Scientist: The target is prephenate dehydrogenase from Gammaproteobacteria: MNDTQRQTVLAHLRDSLKAAYQQALDADTRLDALASENLAQFESVLKTGSGFTVEAVRFKPYVEELGQDLVALEASEAFAADLEPLARKLALLLQTLARFKATA

The starting nanobody is: QVQLVESGGGVVQPGRSLRLSCAASGFTFGSFEMGWYRQAPGKQRELVASILTGRGLTAYADSVKGRFTISRDNSKNTMYLQMNSLKPEDTAVYYCAKRDPDNFSEDFDYWGQGTQVTVSS

Computed backbone of the complex, before any changes:
Amino acid sequence: MNDTQRQTVLAHLRDSLKAAYQQALDADTRLDALASENLAQFESVLKTGSGFTVEAVRFKPYVEELGQDLVALEASEAFAADLEPLARKLALLLQTLARFKATA
Amino acid sequence: QVQLVESGGGVVQPGRSLRLSCAASGFTFGSFEMGWYRQAPGKQRELVASILTGRGLTAYADSVKGRFTISRDNSKNTMYLQMNSLKPEDTAVYYCAKRDPDNFSEDFDYWGQGTQVTVSS
């Protein structure tokens, strides 16, 4: 992968992460409202085996982990190998956020 | 010890602007979440805007999108909230808050004392 291709991929990831952060805030705001009304008990928003190291009852910490993963990817000497798990985790988070929005 | 001090509140007419500042101290710069909350009389505290400092990612509550902008100045260790097109509904005490990266709960670890914003004709 040449440098232009790397920068194109990184730009895409930054944009997706920006969208994920806003979606996570929206979702977490709804979770806060449900908690304040005693309408829900919360478990981690992603299941074990998600590839994330964080375990949280809100979405924003997962976006924070991906942000750290992106910094690592930007400095990586094994770009393609490090890209794959980041892309998988981001896709899972975005899918989970979309499902939450549709059903909450 | 972490300290957060808000300033910039005041009384303004609808449609005007204010800029809030949150001076932060007592921690090493890194990737963590900060945010602005507000609490109107008789209401629960609500998130207005948040920023993930290591990435500069920002997010906003629906009620303020397009009107408010959260930002920070790393050189001054200060977070800002630019509030444009203010409405009476924005009247509240505004708090800045910080969450440590290892805190995965819904609660922020540190809160400021708050600054009053009053929007009235």

All structures and binding effects here are computed, not measured.

Numbering each chain sequentially, binder A59 in CDR2 rests against target Y21, Q22 and L25. Is A59→N going to bind worse?

Colleague: Yes, far worse by prediction. No reliable pose emerges; this helical patch probably lacks room for a larger, polar side chain.

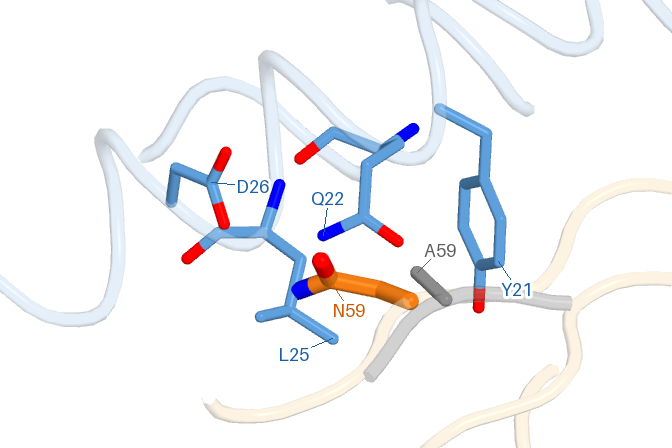
A59→N overlaid on the earlier pose, with the old side chain gray, the new orange, and target Y21, Q22, L25 and D26 blue. In every panel, a dashed line is a polar contact in that particular model; the text counts only contacts that most of the models share.

Scientist: P101 in CDR3 grazes target E64. What does P101→L do to affinity?

Colleague: It lowers predicted affinity and leaves the pose uncertain. Proline may help by stiffening the loop.

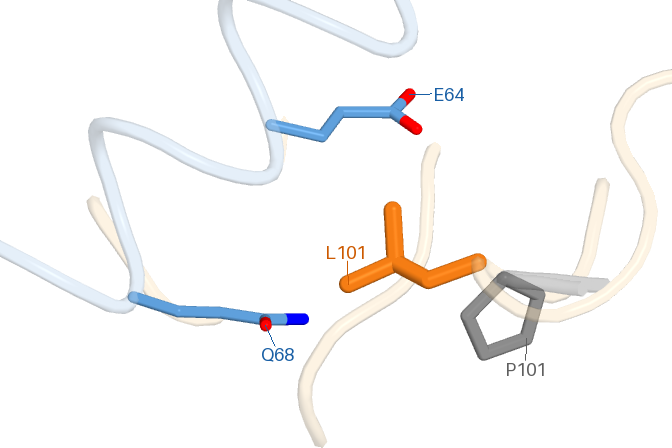
P101→L with target E64 and Q68.

Scientist: R55 in CDR2 lies against target G67 and V71, hydrogen-bonding to G67's backbone. Would R55→I be stronger or weaker?

Colleague: Stronger, as modelled, so it becomes the current lead. I55 still touches G67, and its backbone hydrogen-bonds to target R14. Removing a positive charge near that arginine may help.

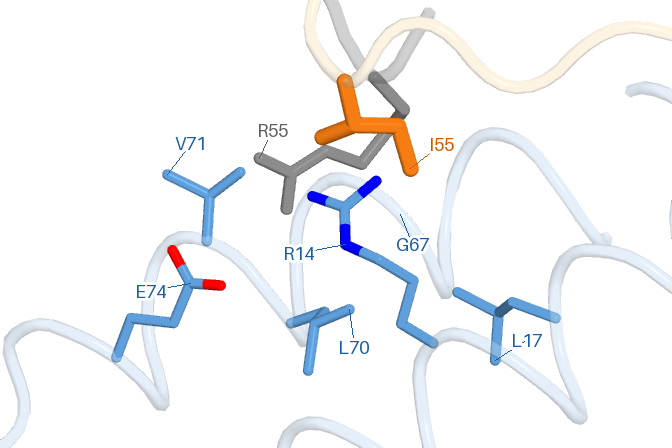
R55→I with target R14, G67, L70 and V71.

Scientist: L52 in CDR2 contacts target Y21, V63 and E64. Would you keep or drop L52→Y?

Colleague: Drop it; predicted binding suffers badly. The mutant has no dependable pose, suggesting that tyrosine is too bulky here.

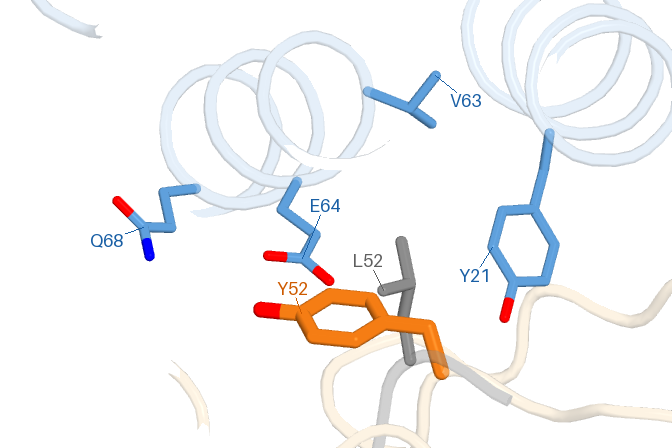
L52→Y with target Y21, V63, E64 and Q68.

Scientist: S31 in CDR1 just brushes target Q68. Will S31→M bind worse?

Colleague: No, it is predicted to bind far better, and joins I55 in the current lead. Methionine's long, flexible side chain lies against target G67 and Q68, probably covering surface that serine cannot reach. Binder I55 also gains contact with target L70, while binder L52 loses target V63.

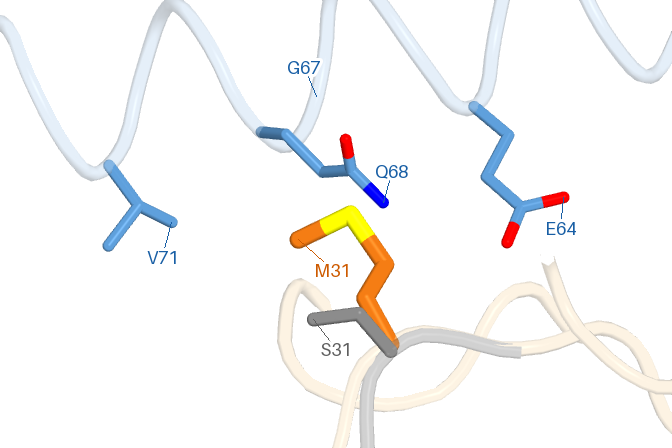
S31→M with target E64, G67, Q68 and V71.

Scientist: E33 in CDR1 sits against target K60, forming a salt bridge. How does E33→D affect affinity?

Colleague: Computed affinity falls sharply, with no convincing pose. Aspartate keeps the charge but may be too short to reach the lysine properly.

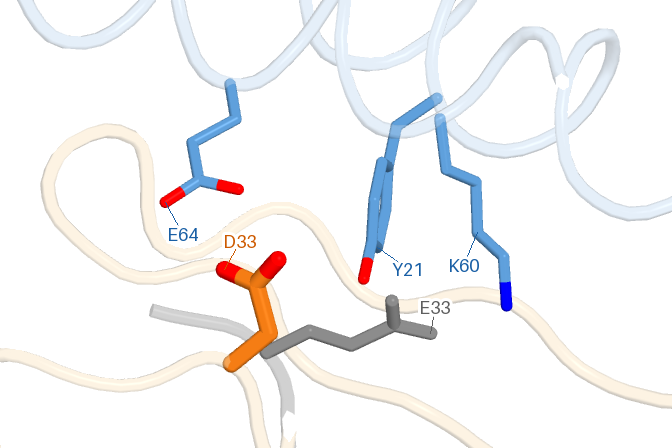
E33→D overlaid on the earlier pose, with target Y21, K60 and E64.

Scientist: F104 in CDR3 covers target loop residues V54 and A56. Would you call F104→M stronger or weaker?

Colleague: Neither; predicted binding is comparable, and F104 stays. Methionine retains only V54, and binder I55 loses target L70. Binder R99, however, trades a repulsion from target K60 for a salt bridge with target E64, perhaps compensating.

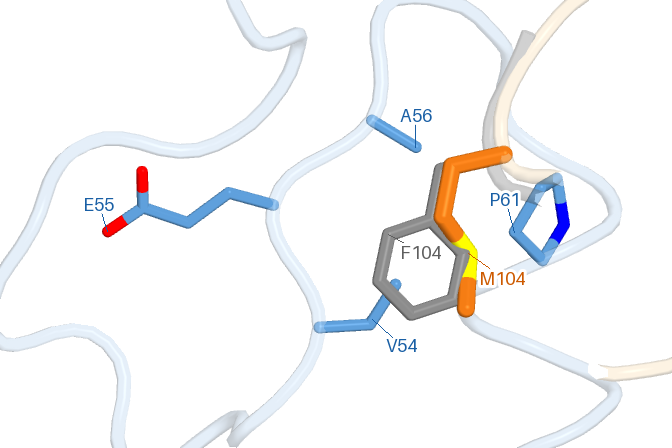
F104→M with target V54, E55, A56 and P61.

Scientist: S50 in CDR2 touches target Y21 and hydrogen-bonds to it. Is S50→I one to keep or drop?

Colleague: Drop it; modelled binding is much poorer, and the placement is unresolved. Isoleucine removes the hydroxyl and probably crowds the tyrosine.

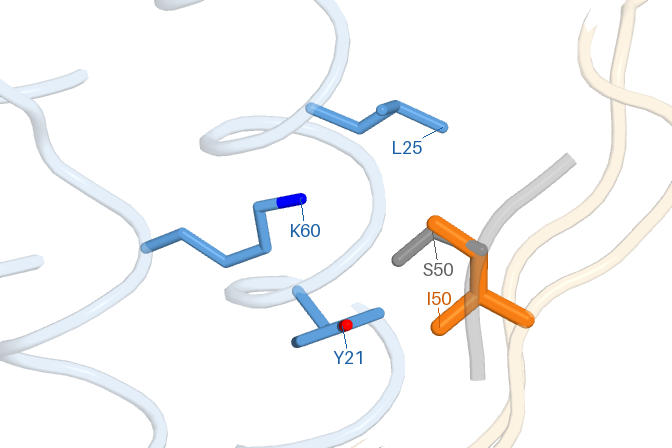
S50→I with target Y21, L25 and K60.

Scientist: S50→V puts something smaller than isoleucine at that same contact with target Y21. Will it bind worse than the current lead?

Colleague: Yes, far worse in the prediction. Valine touches Y21 without the hydrogen bond, and binder I55 loses target L70. Although binder E33 now bonds to Y21, both substitutions suggest that serine's small size and hydroxyl matter.

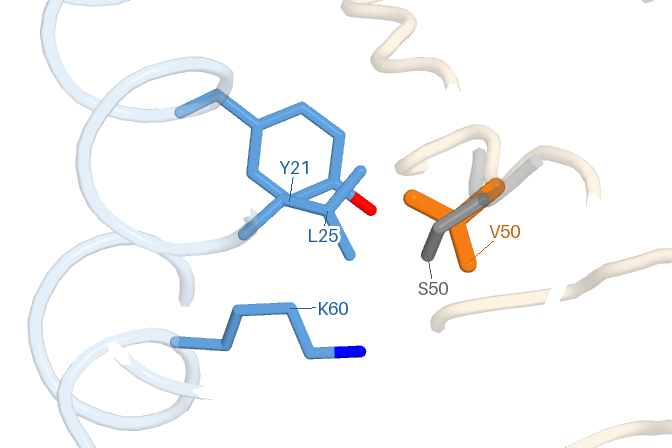
S50→V with target Y21, L25 and K60.

Scientist: G56 in CDR2 makes no lasting contact with the target. What does G56→D do to affinity?

Colleague: It raises predicted affinity, so D56 enters the current lead. Aspartate makes no consistent contact either. Binder I55 exchanges target L70 for G67, and binder E106 stops packing against target R58, but these shifts don't clearly explain the gain.

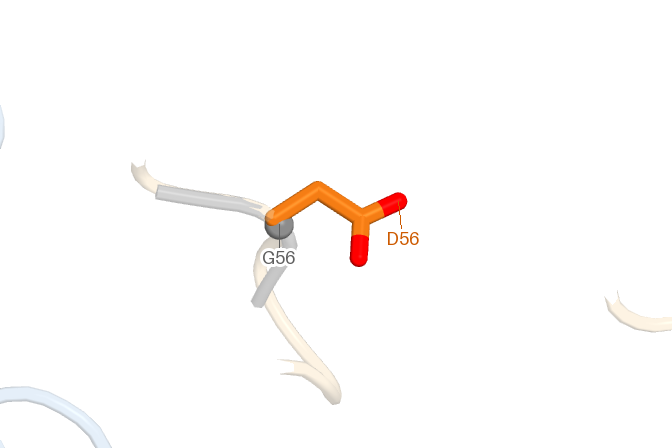
G56→D, with no target residue near enough to draw.

Scientist: Binder F104 now touches target V54, A56 and P61. Would F104→T make a stronger or weaker binder?

Colleague: Much weaker, as computed. Threonine has no stable hold on the target, and salt bridges from binder K65 and E106 to target D26 and R58 disappear. Since methionine is tolerated, this site probably needs a sizeable hydrophobic side chain.

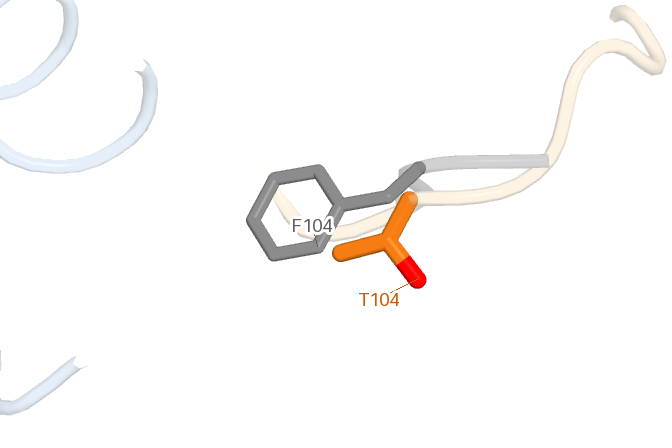
F104→T with the old binder overlaid on the new pose and no target residue near enough to draw.

Scientist: Binder I55 contacts target G67 and bonds through its backbone to target R14. Would you keep I55→N?

Colleague: No; expected binding drops steeply. Asparagine loses the hydrogen bond and only skims G67. Both isoleucine and arginine offer more hydrocarbon for packing, which may help seat the loop.

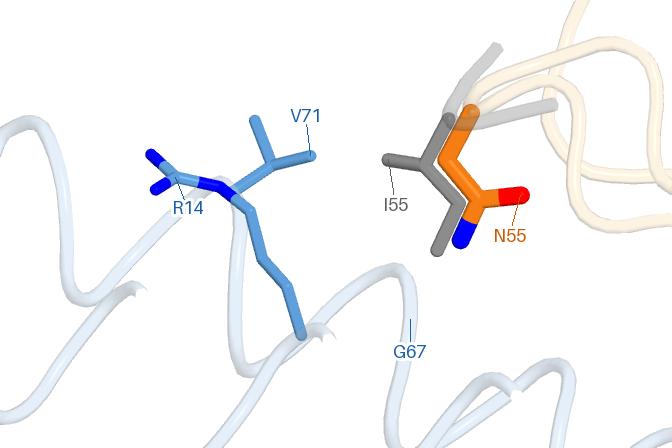
I55→N with target R14, G67 and V71.

Scientist: Binder E33 pairs with target K60 but also lies near the negative target E64. Is E33→H going to bind worse?

Colleague: Yes, predicted binding is far worse, without a trustworthy pose. Losing the salt bridge probably outweighs any relief from repulsion.

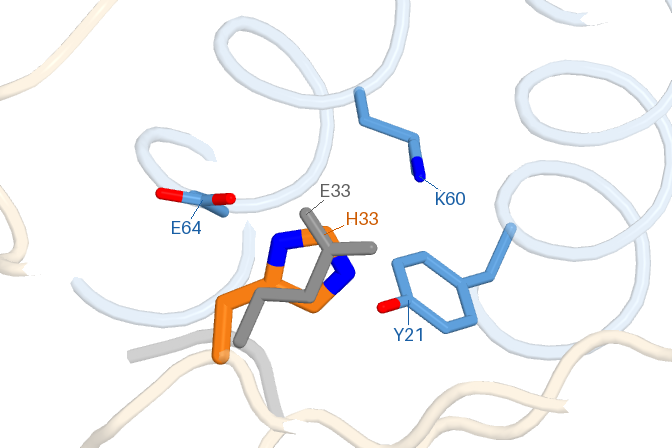
E33→H overlaid on the earlier pose, with target Y21, K60 and E64.

Scientist: Binder M31 rests on target G67 and Q68. What happens to affinity with M31→Q?

Colleague: It is predicted to fall. Glutamine only grazes target Q68 and V71, and binder E106 goes from a salt bridge with target R58 to simple packing. Glutamine is about as long as methionine, so hydrophobic character seems to matter alongside reach.

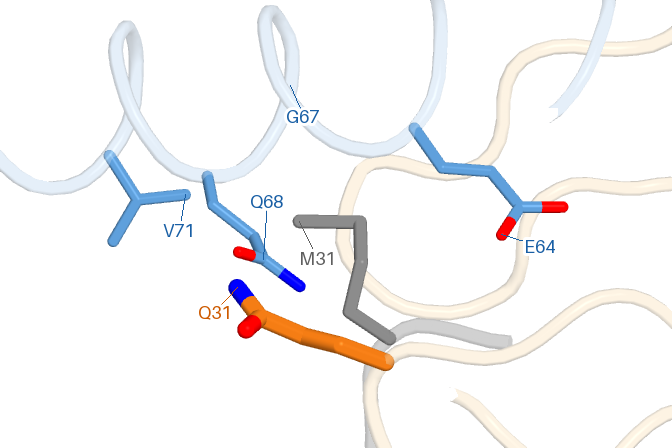
M31→Q with target E64, G67, Q68 and V71.

Scientist: L57 in CDR2 nestles against target L17, K18 and Y21. Is L57→N stronger or weaker?

Colleague: Far weaker by prediction, with no settled pose. A polar amide probably suits this patch poorly, since leucine, lysine's carbon chain and tyrosine's ring all present nonpolar surface.

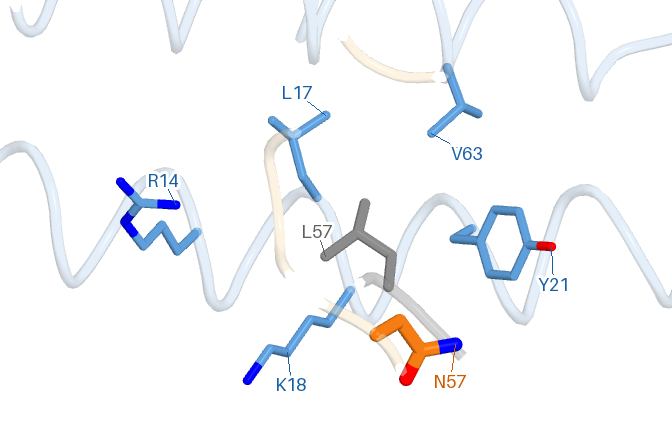
L57→N with target R14, L17, K18, Y21 and V63.

Scientist: E106 in CDR3 forms a salt bridge with target R58 and sits near target D32. Would you keep or drop E106→P?

Colleague: Keep it; predicted binding improves, making this mutant the current lead. Proline gives up the salt bridge and packs against R58. Removing the repulsion from D32, and perhaps stiffening the loop, may more than repay that loss.

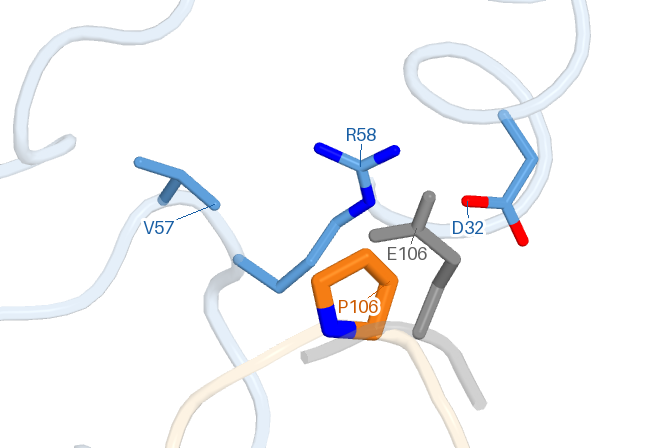
E106→P with target D32, V57 and R58.

Scientist: Binder E33 still bridges to target K60, near target E64. With D56 and P106 in place, will E33→D bind worse?

Colleague: Yes, again far worse as modelled. Aspartate touches K60 and hydrogen-bonds to target Y21, but loses the salt bridge while staying near E64. The pose shifts, and binder S50, K65 and F104 lose their packing against target Y21, Q22 and V54, respectively. Charge without reach appears insufficient.

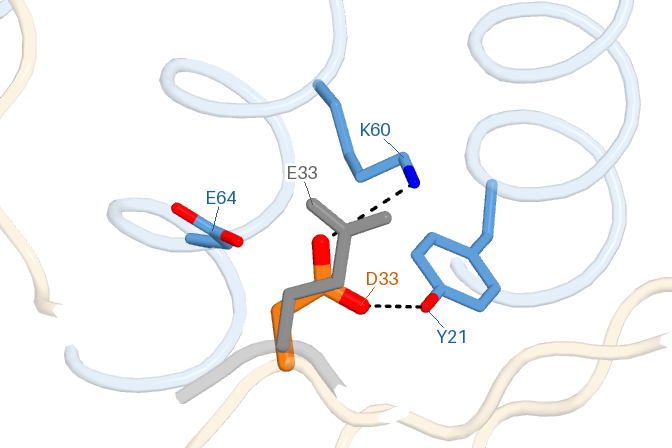
E33→D with target Y21, K60 and E64.

Scientist: E33→I replaces that same partner of target K60 with a hydrophobic residue. What does it do to affinity?

Colleague: It greatly lowers computed affinity, and no credible pose remains. Isoleucine cannot form a salt bridge, which supports the idea that glutamate's charge and length are both needed.

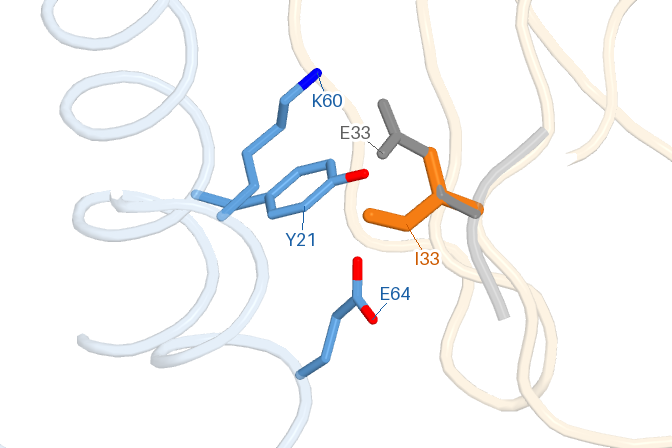
E33→I overlaid on the earlier pose, with target Y21, K60 and E64.

Scientist: Which design comes out best overall?

Colleague: S31→M + R55→I + G56→D + E106→P, which is predicted to bind far better than the start and has a confidently modelled interface. Its sequence is: QVQLVESGGGVVQPGRSLRLSCAASGFTFGMFEMGWYRQAPGKQRELVASILTGIDLTAYADSVKGRFTISRDNSKNTMYLQMNSLKPEDTAVYYCAKRDPDNFSPDFDYWGQGTQVTVSS

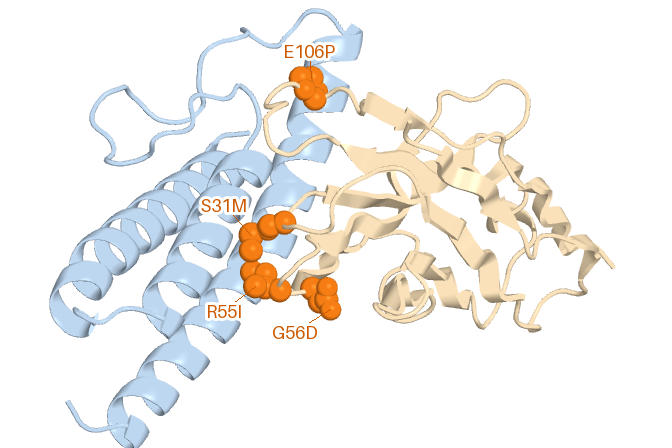
The final complex, with the target pale blue, the binder pale orange and the side chains that differ from the start as orange spheres.

Scientist: What does this target want from a binder?

Colleague: The predictions favor a close CDR2 fit around target Y21: a small hydrogen-bonding serine at binder position 50, leucines at 52 and 57, and a compact alanine at 59. They also favor glutamate at 33, long enough to pair with target K60.

Around that core, they prefer hydrophobic side chains: methionine at binder position 31 against target G67 and Q68, isoleucine at 55 near target R14, and phenylalanine or methionine at 104 against the target's V54 loop. Prolines at binder positions 101 and 106 are favored too, as is aspartate at 56, though its role is unexplained.

They disfavor added bulk at binder positions 50, 52 and 59, polar replacements for the hydrophobic residues at 31, 55, 57 and 104, and shortening or neutralizing E33.